Engineer: What surface does this nanobody cover on its target, the bacterial Stage 0 sporulation protein A homolog?

The target sequence is MKKTILVIDDSPFVVNQIKEITAHTEYEVIGHAKTGEAGIEIFKELHPDIITLDIIMPGIDGMETAKEILNLDADANILMLSSLCDNGTLEEVKSIGLKYLLPKPIEAGLLLATFELLTKR

The starting nanobody is EVQLVESGGGLVQPGRSLTLSCAASGFTVSSNVMTWYRQAPGKQRELVAFIRGSYTMYADSVKGRFTISRDNAKNSIYLQMNSLRPEDTALYYCAAYILLPGSRYRYKKYWGQGTQVTVSS

Predicted starting complex, target first:
Amino acid sequence: MKKTILVIDDSPFVVNQIKEITAHTEYEVIGHAKTGEAGIEIFKELHPDIITLDIIMPGIDGMETAKEILNLDADANILMLSSLCDNGTLEEVKSIGLKYLLPKPIEAGLLLATFELLTKR
Amino acid sequence: EVQLVESGGGLVQPGRSLTLSCAASGFTVSSNVMTWYRQAPGKQRELVAFIRGSYTMYADSVKGRFTISRDNAKNSIYLQMNSLRPEDTALYYCAAYILLPGSRYRYKKYWGQGTQVTVSS
Repeated sequence: MKKTILVIDDSPFVVNQIKEITAHTEYEVIGHAKTGEAGIEIFKELHPDIITLDIIMPGIDGMETAKEILNLDADANILMLSSLCDNGTLEEVKSIGLKYLLPKPIEAGLLLATFELLTKR
Repeated sequence: EVQLVESGGGLVQPGRSLTLSCAASGFTVSSNVMTWYRQAPGKQRELVAFIRGSYTMYADSVKGRFTISRDNAKNSIYLQMNSLRPEDTALYYCAAYILLPGSRYRYKKYWGQGTQVTVSS
């Protein structure tokens, strides 16, 4: 059974990258959203195994989106993505109970290795 | 030809330290995601840590105790293991995520032969 991914990112390029990276793997993108608000609604509907979540988006930002998803499911597997991947951003991600932040542009090896760590809890 | 050769395993007492090494040939460690995995008897192989550039990540079970590092001049990676516990007993593998020729997103994972770490009184 494949592990399912919801992609919350306003860039169609990012969504296509993740689909291509996962195409021959045990992972499958089953939904995407361009805003945090839409992402939260799709999360409730699809119950994905993994959420990839852009920090900077129109509407509510990715940090607020992550907090809301964790409020709905404290065990949600959220991987944050950012063009700004510094210690300050990582500390903010950790402060809301998450552990994983990856830089853009996405590298296949980094994404897949991180999924493995994220889903082994 | 891609080769990964682990070394540095052994028998150590709980609370002690050990450093594993992985020498790579046929590719450049600095250009790829490099990983350490371990497999305890009767268990599935699990990701322990990975490194890409200055970016490092760790499994929860080893965070704060293990440190992955890279030496580009020696084309090698290391795993410094501190405060070792009996549950760290495993065969430790070095692995690399290397993109397939001509691909932006498809990879092949290459494995070393492993080095045994045994933590016991």

Analyst: It covers a mostly helical surface. Numbered sequentially along each chain, the target offers hydrophobic L110, A113 and L117 beside acidic E107 and E116, while another helix presents Q17, E20 and I21 to the binder's CDR3 loop. All structures and binding outcomes here are computed, not measured.

Engineer: Call the best design at any point the parent sequence. How does the binder edit K109R fare?

Analyst: Predicted binding is reduced, so the lysine stays. This CDR3 residue only grazes target E116. Arginine keeps the charge, yet the candidate cannot be placed reliably on the target, which so faint a contact does not explain.

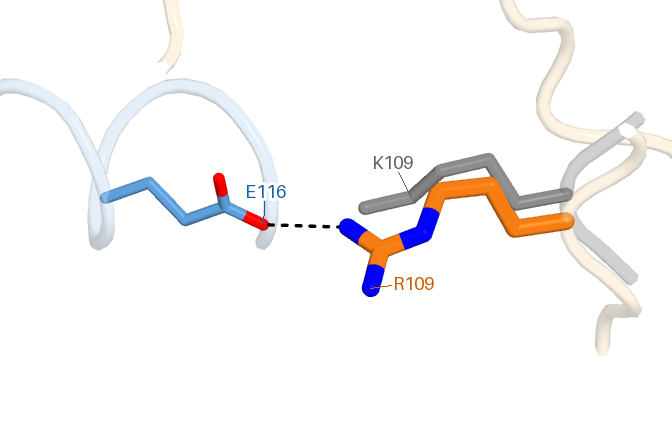
K109R is shown near target E116, with the old side chain gray, the new one orange and the target blue. Each close-up shows one of several predicted models, with close polar atoms joined by dashes; only those that persist from model to model count as bonds in the text.

Engineer: What about R52D with Y105I?

Analyst: The pair is predicted to bind worse and is dropped. In the parent sequence, R52 in CDR2 forms a salt bridge with target E107, and Y105 in CDR3 lies against target Q17, E20 and I21. Aspartate might repel E107, but the candidate's placement is uncertain and either edit could be responsible.

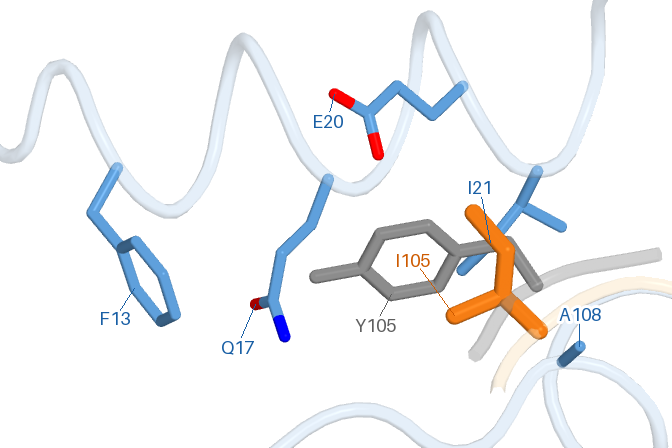
Y105I is laid onto the earlier design's pose, near target Q17, E20 and I21.

Engineer: And R52L alone?

Analyst: Predicted affinity is lower, so R52 remains. Leucine cannot form the salt bridge to target E107, and no dependable binding arrangement emerges. Its short, branched side chain may offer too little surface to make up for the arginine.

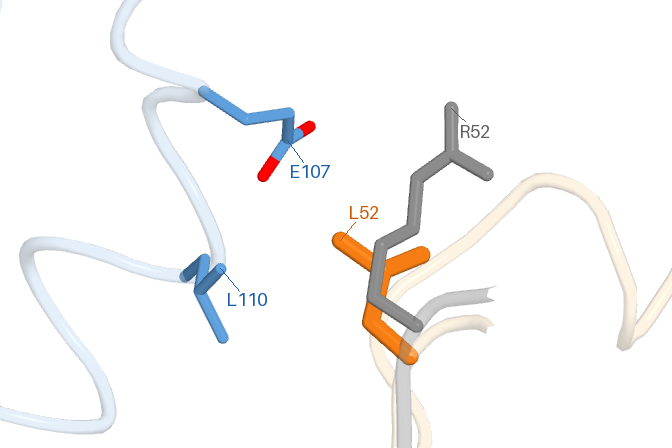
R52L is shown with target E107 and L110.

Engineer: What does Y105N do?

Analyst: Predicted binding is improved, and this candidate becomes the parent sequence. Where tyrosine simply rests on the helix, asparagine hydrogen-bonds to target Q17 and E20 while still touching I21. A small amide seems to suit these polar neighbours, even though binder Y97 loses its hydrogen bond to target E116.

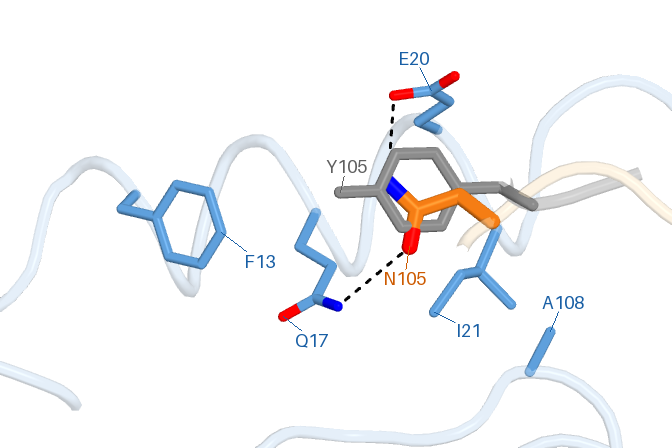
Y105N is shown with target F13, Q17, E20, I21 and A108.

Engineer: How about Y97F, also in CDR3?

Analyst: Predicted binding is essentially unchanged, and Y97 is retained. The ring stays against target G109 and trades L112 for A113, while binder K109 gains a salt bridge to target E116. The tyrosine hydroxyl has no hydrogen bond to the target in this parent sequence, which may be why removing it matters little.

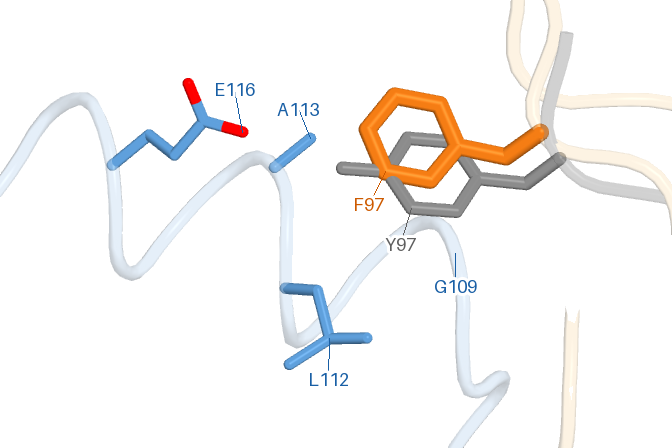
Y97F is shown with target G109, L112, A113 and E116.

Engineer: What happens with Y55H in CDR2?

Analyst: Predicted affinity is far lower, so the edit is discarded. Tyrosine leans on target L110, whereas the histidine candidate has no trustworthy placement. A smaller, more polar ring is plausibly a poor partner for leucine.

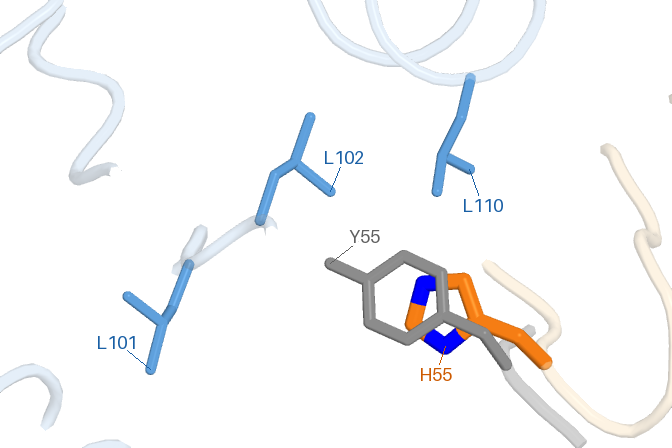
Y55H is shown with target L101, L102 and L110.

Engineer: And M57F, in the same loop?

Analyst: This candidate is predicted to bind much worse, and M57 stays. Methionine contacts target Y100, but with phenylalanine the complex is too uncertain to describe. A flexible chain may fit where a rigid ring cannot.

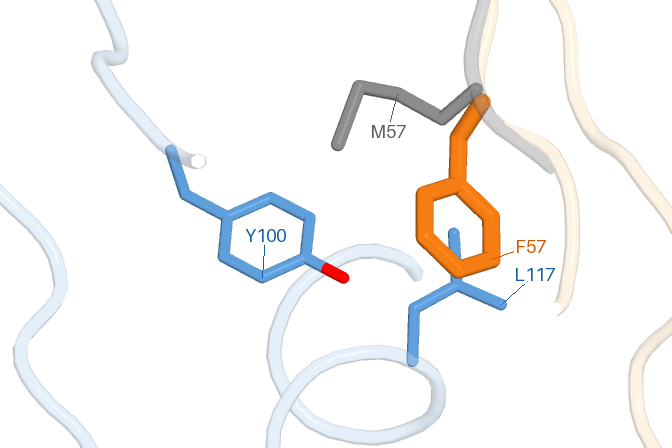
M57F is laid onto the earlier design's pose, beside target Y100 and L117.

Engineer: What comes of F50P?

Analyst: Predicted binding is greatly improved, and the edit is carried forward. Phenylalanine at this CDR2 position touches target L110, A113, T114 and L117, while proline keeps only A113 and L117. Meanwhile binder Y55 reaches target C85, and binder M57 reaches target T114. Removing the bulky ring may let its neighbours settle closer, though proline could also act by shaping the backbone.

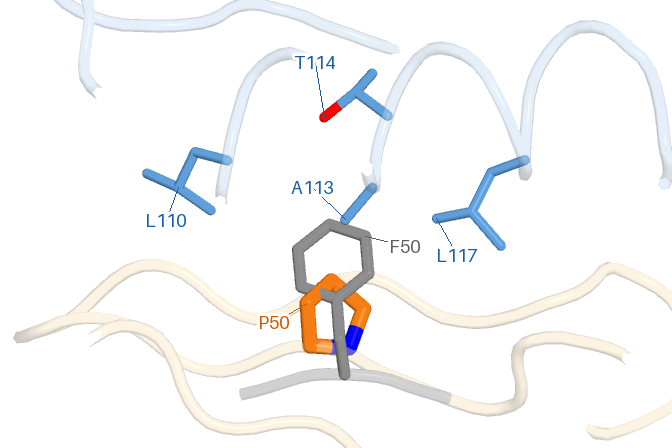
F50P is shown with target L110, A113, T114 and L117.

Engineer: How do R52E and N105R do together?

Analyst: Predicted binding is sharply reduced, and neither is kept. The edits remove the arginine that pairs with target E107 and the asparagine that hydrogen-bonds to target Q17 and E20. With no reliable model of the new interface, charge repulsion at binder position 52 and crowding at 105 are both only possibilities.

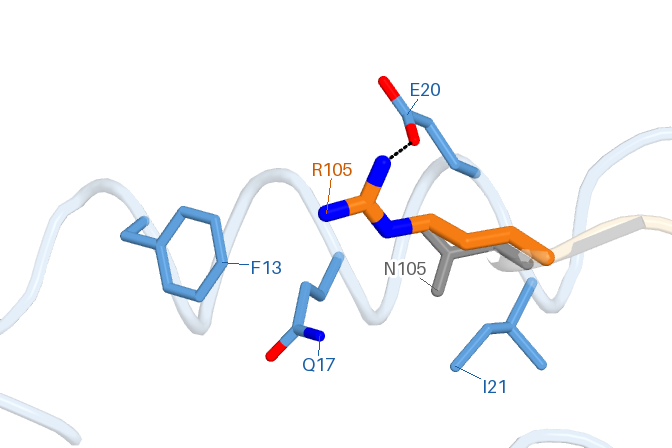
N105R is shown with target F13, Q17, E20 and I21.

Engineer: What about R106K in CDR3?

Analyst: Predicted affinity is about the same, so the parent sequence stands. Arginine forms a salt bridge with target E20, which lysine merely brushes. That suggests the bridge contributes little.

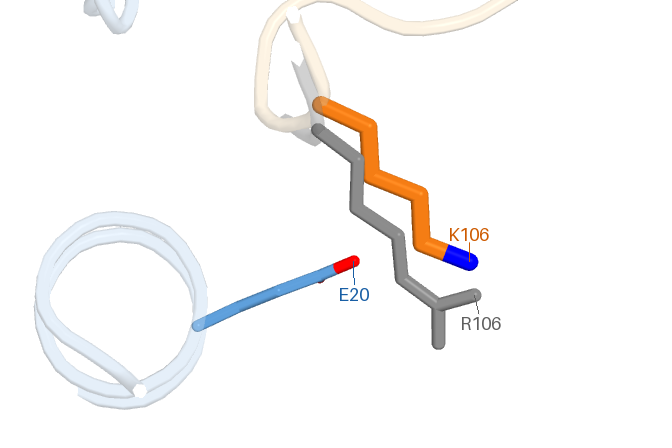
R106K is shown beside target E20.

Engineer: And R52F combined with Y55I?

Analyst: The candidate is predicted to bind better, and both edits enter the parent sequence. F52 gives up the salt bridge but still lies against target E107 and L110. I55 keeps target P103 and L110 and lets go of C85. Hydrophobic side chains around L110 may compensate for the lost charge pair, but neither edit can be credited alone. Elsewhere, binder R106 exchanges its bridge to target E20 for contact with H24, and binder Y97 and N105 lose their close packing with target L112 and Q17, respectively.

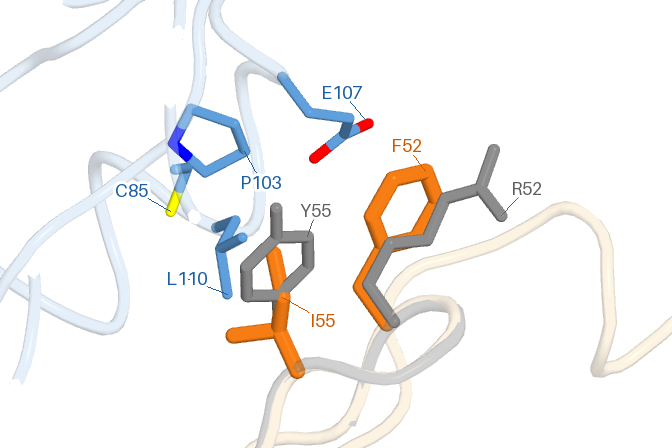
Y55I and R52F are shown with target C85, P103, E107 and L110.

Engineer: What is the result of Y58F with N105H?

Analyst: Predicted affinity is lower, and both are set aside. Either ring at CDR2 position 58 only skims target Y100 and L117. H105 touches target Q17, E20 and I21 and keeps the hydrogen bond to E20, but lacks the one to Q17. That loss may outweigh the added packing of binder D60 against target K99, though the two edits cannot be separated.

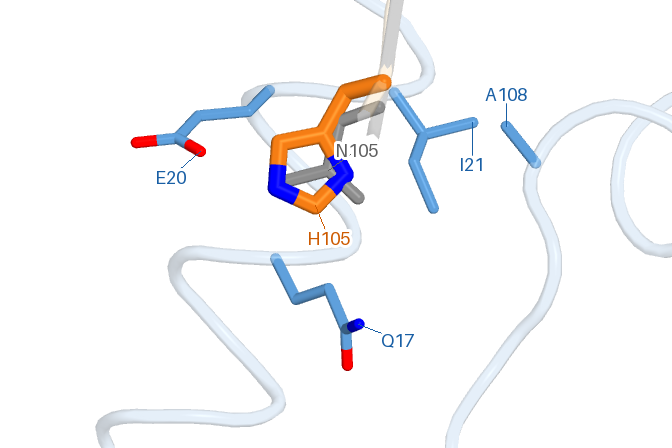
N105H is shown with target Q17, E20, I21 and A108.

Engineer: How does S103G fare?

Analyst: Predicted binding is effectively unchanged, so serine stays. Neither residue at this CDR3 position has a lasting contact with the target. Binder Y97 and N105 regain their packing with target L112 and Q17, while binder R106 leaves target H24, with no evident net effect.

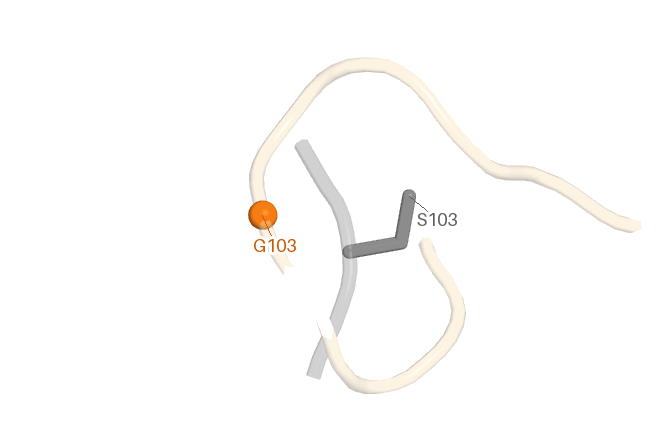
S103G is shown with no target residue close enough to be drawn.

Engineer: And F52Y?

Analyst: It is predicted to bind about equally well, and F52 is retained. Both rings rest against target E107 and L110, so the added hydroxyl appears to bring little.

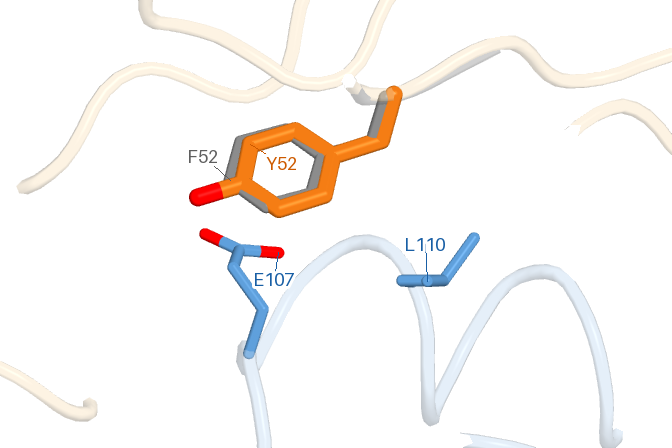
F52Y is shown with target E107 and L110.

Engineer: What about I55M with N105S?

Analyst: Predicted binding is reduced, leaving the parent sequence as it is. Methionine holds on to target L110 but loses P103. Serine still touches target E20 and I21 but lacks asparagine's hydrogen bonds, perhaps because it is too short. Either loss could account for the result.

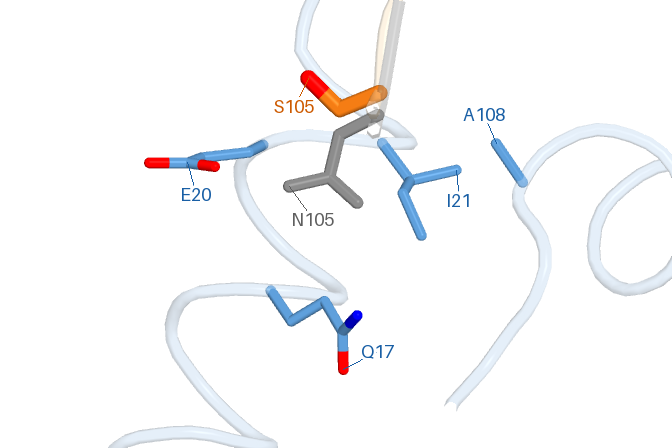
N105S is shown with target Q17, E20, I21 and A108.

Engineer: What does V33Y in CDR1 do?

Analyst: Predicted affinity is much lower, so valine stays. It sits against target E107, G109 and L110, and the tyrosine candidate has no clear position on the target. There is probably too little room for a large ring so close to the helix.

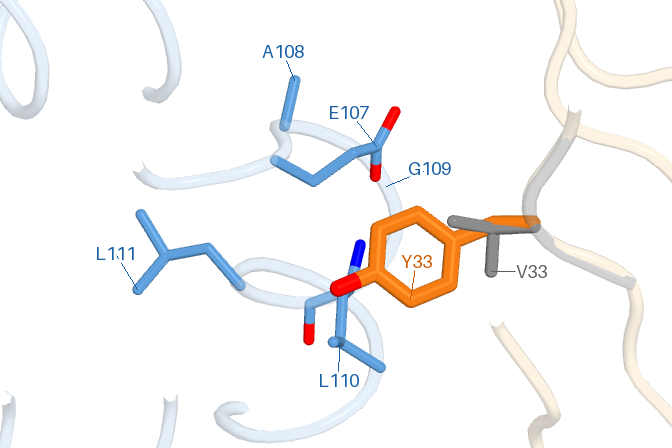
V33Y is laid onto the earlier design's pose, near target E107, G109 and L110.

Engineer: Which design ranks highest overall?

Analyst: The one carrying F50P, R52F, Y55I and Y105N. It is predicted to bind far better than the start, and its interface is modelled with confidence.

Its sequence is EVQLVESGGGLVQPGRSLTLSCAASGFTVSSNVMTWYRQAPGKQRELVAPIFGSITMYADSVKGRFTISRDNAKNSIYLQMNSLRPEDTALYYCAAYILLPGSRNRYKKYWGQGTQVTVSS

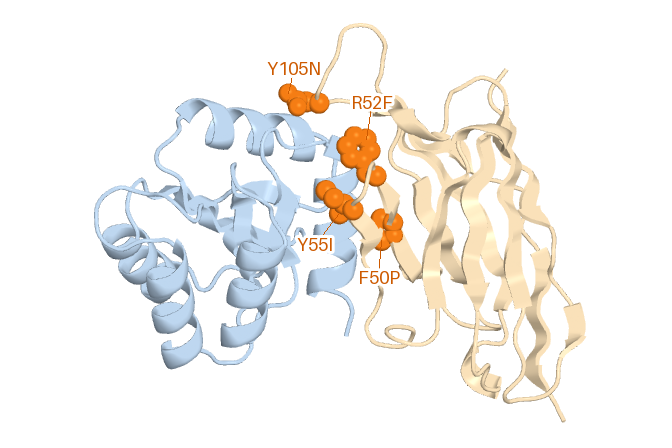
The whole final complex is shown with the target pale blue, the binder pale orange and the side chains that differ from the start as orange spheres.

Engineer: So what does this target want from a binder?

Analyst: The predictions favor closely fitted hydrophobic side chains over the target surface around L110, A113 and L117. On the binder, that means small V33, compact P50, flexible M57, and phenylalanine or tyrosine at 52 together with I55. At binder position 105 they favor asparagine, which hydrogen-bonds to target Q17 and E20.

The modelled framework adds support, with binder L47 against target A113 and L117, Y37 hydrogen-bonded to target E116 and D60 paired with target K99, although no edit tests these. In CDR3, K109 forms a salt bridge with target E116, while the conservative edits at 97, 103 and 106 make little predicted difference.

The predictions argue against large rings at binder positions 33 and 57, histidine at 55, leucine at 52 and arginine at 109. Acidic residues at 52 and isoleucine, arginine, histidine or serine at 105 also look unfavorable, though that evidence comes only from paired edits.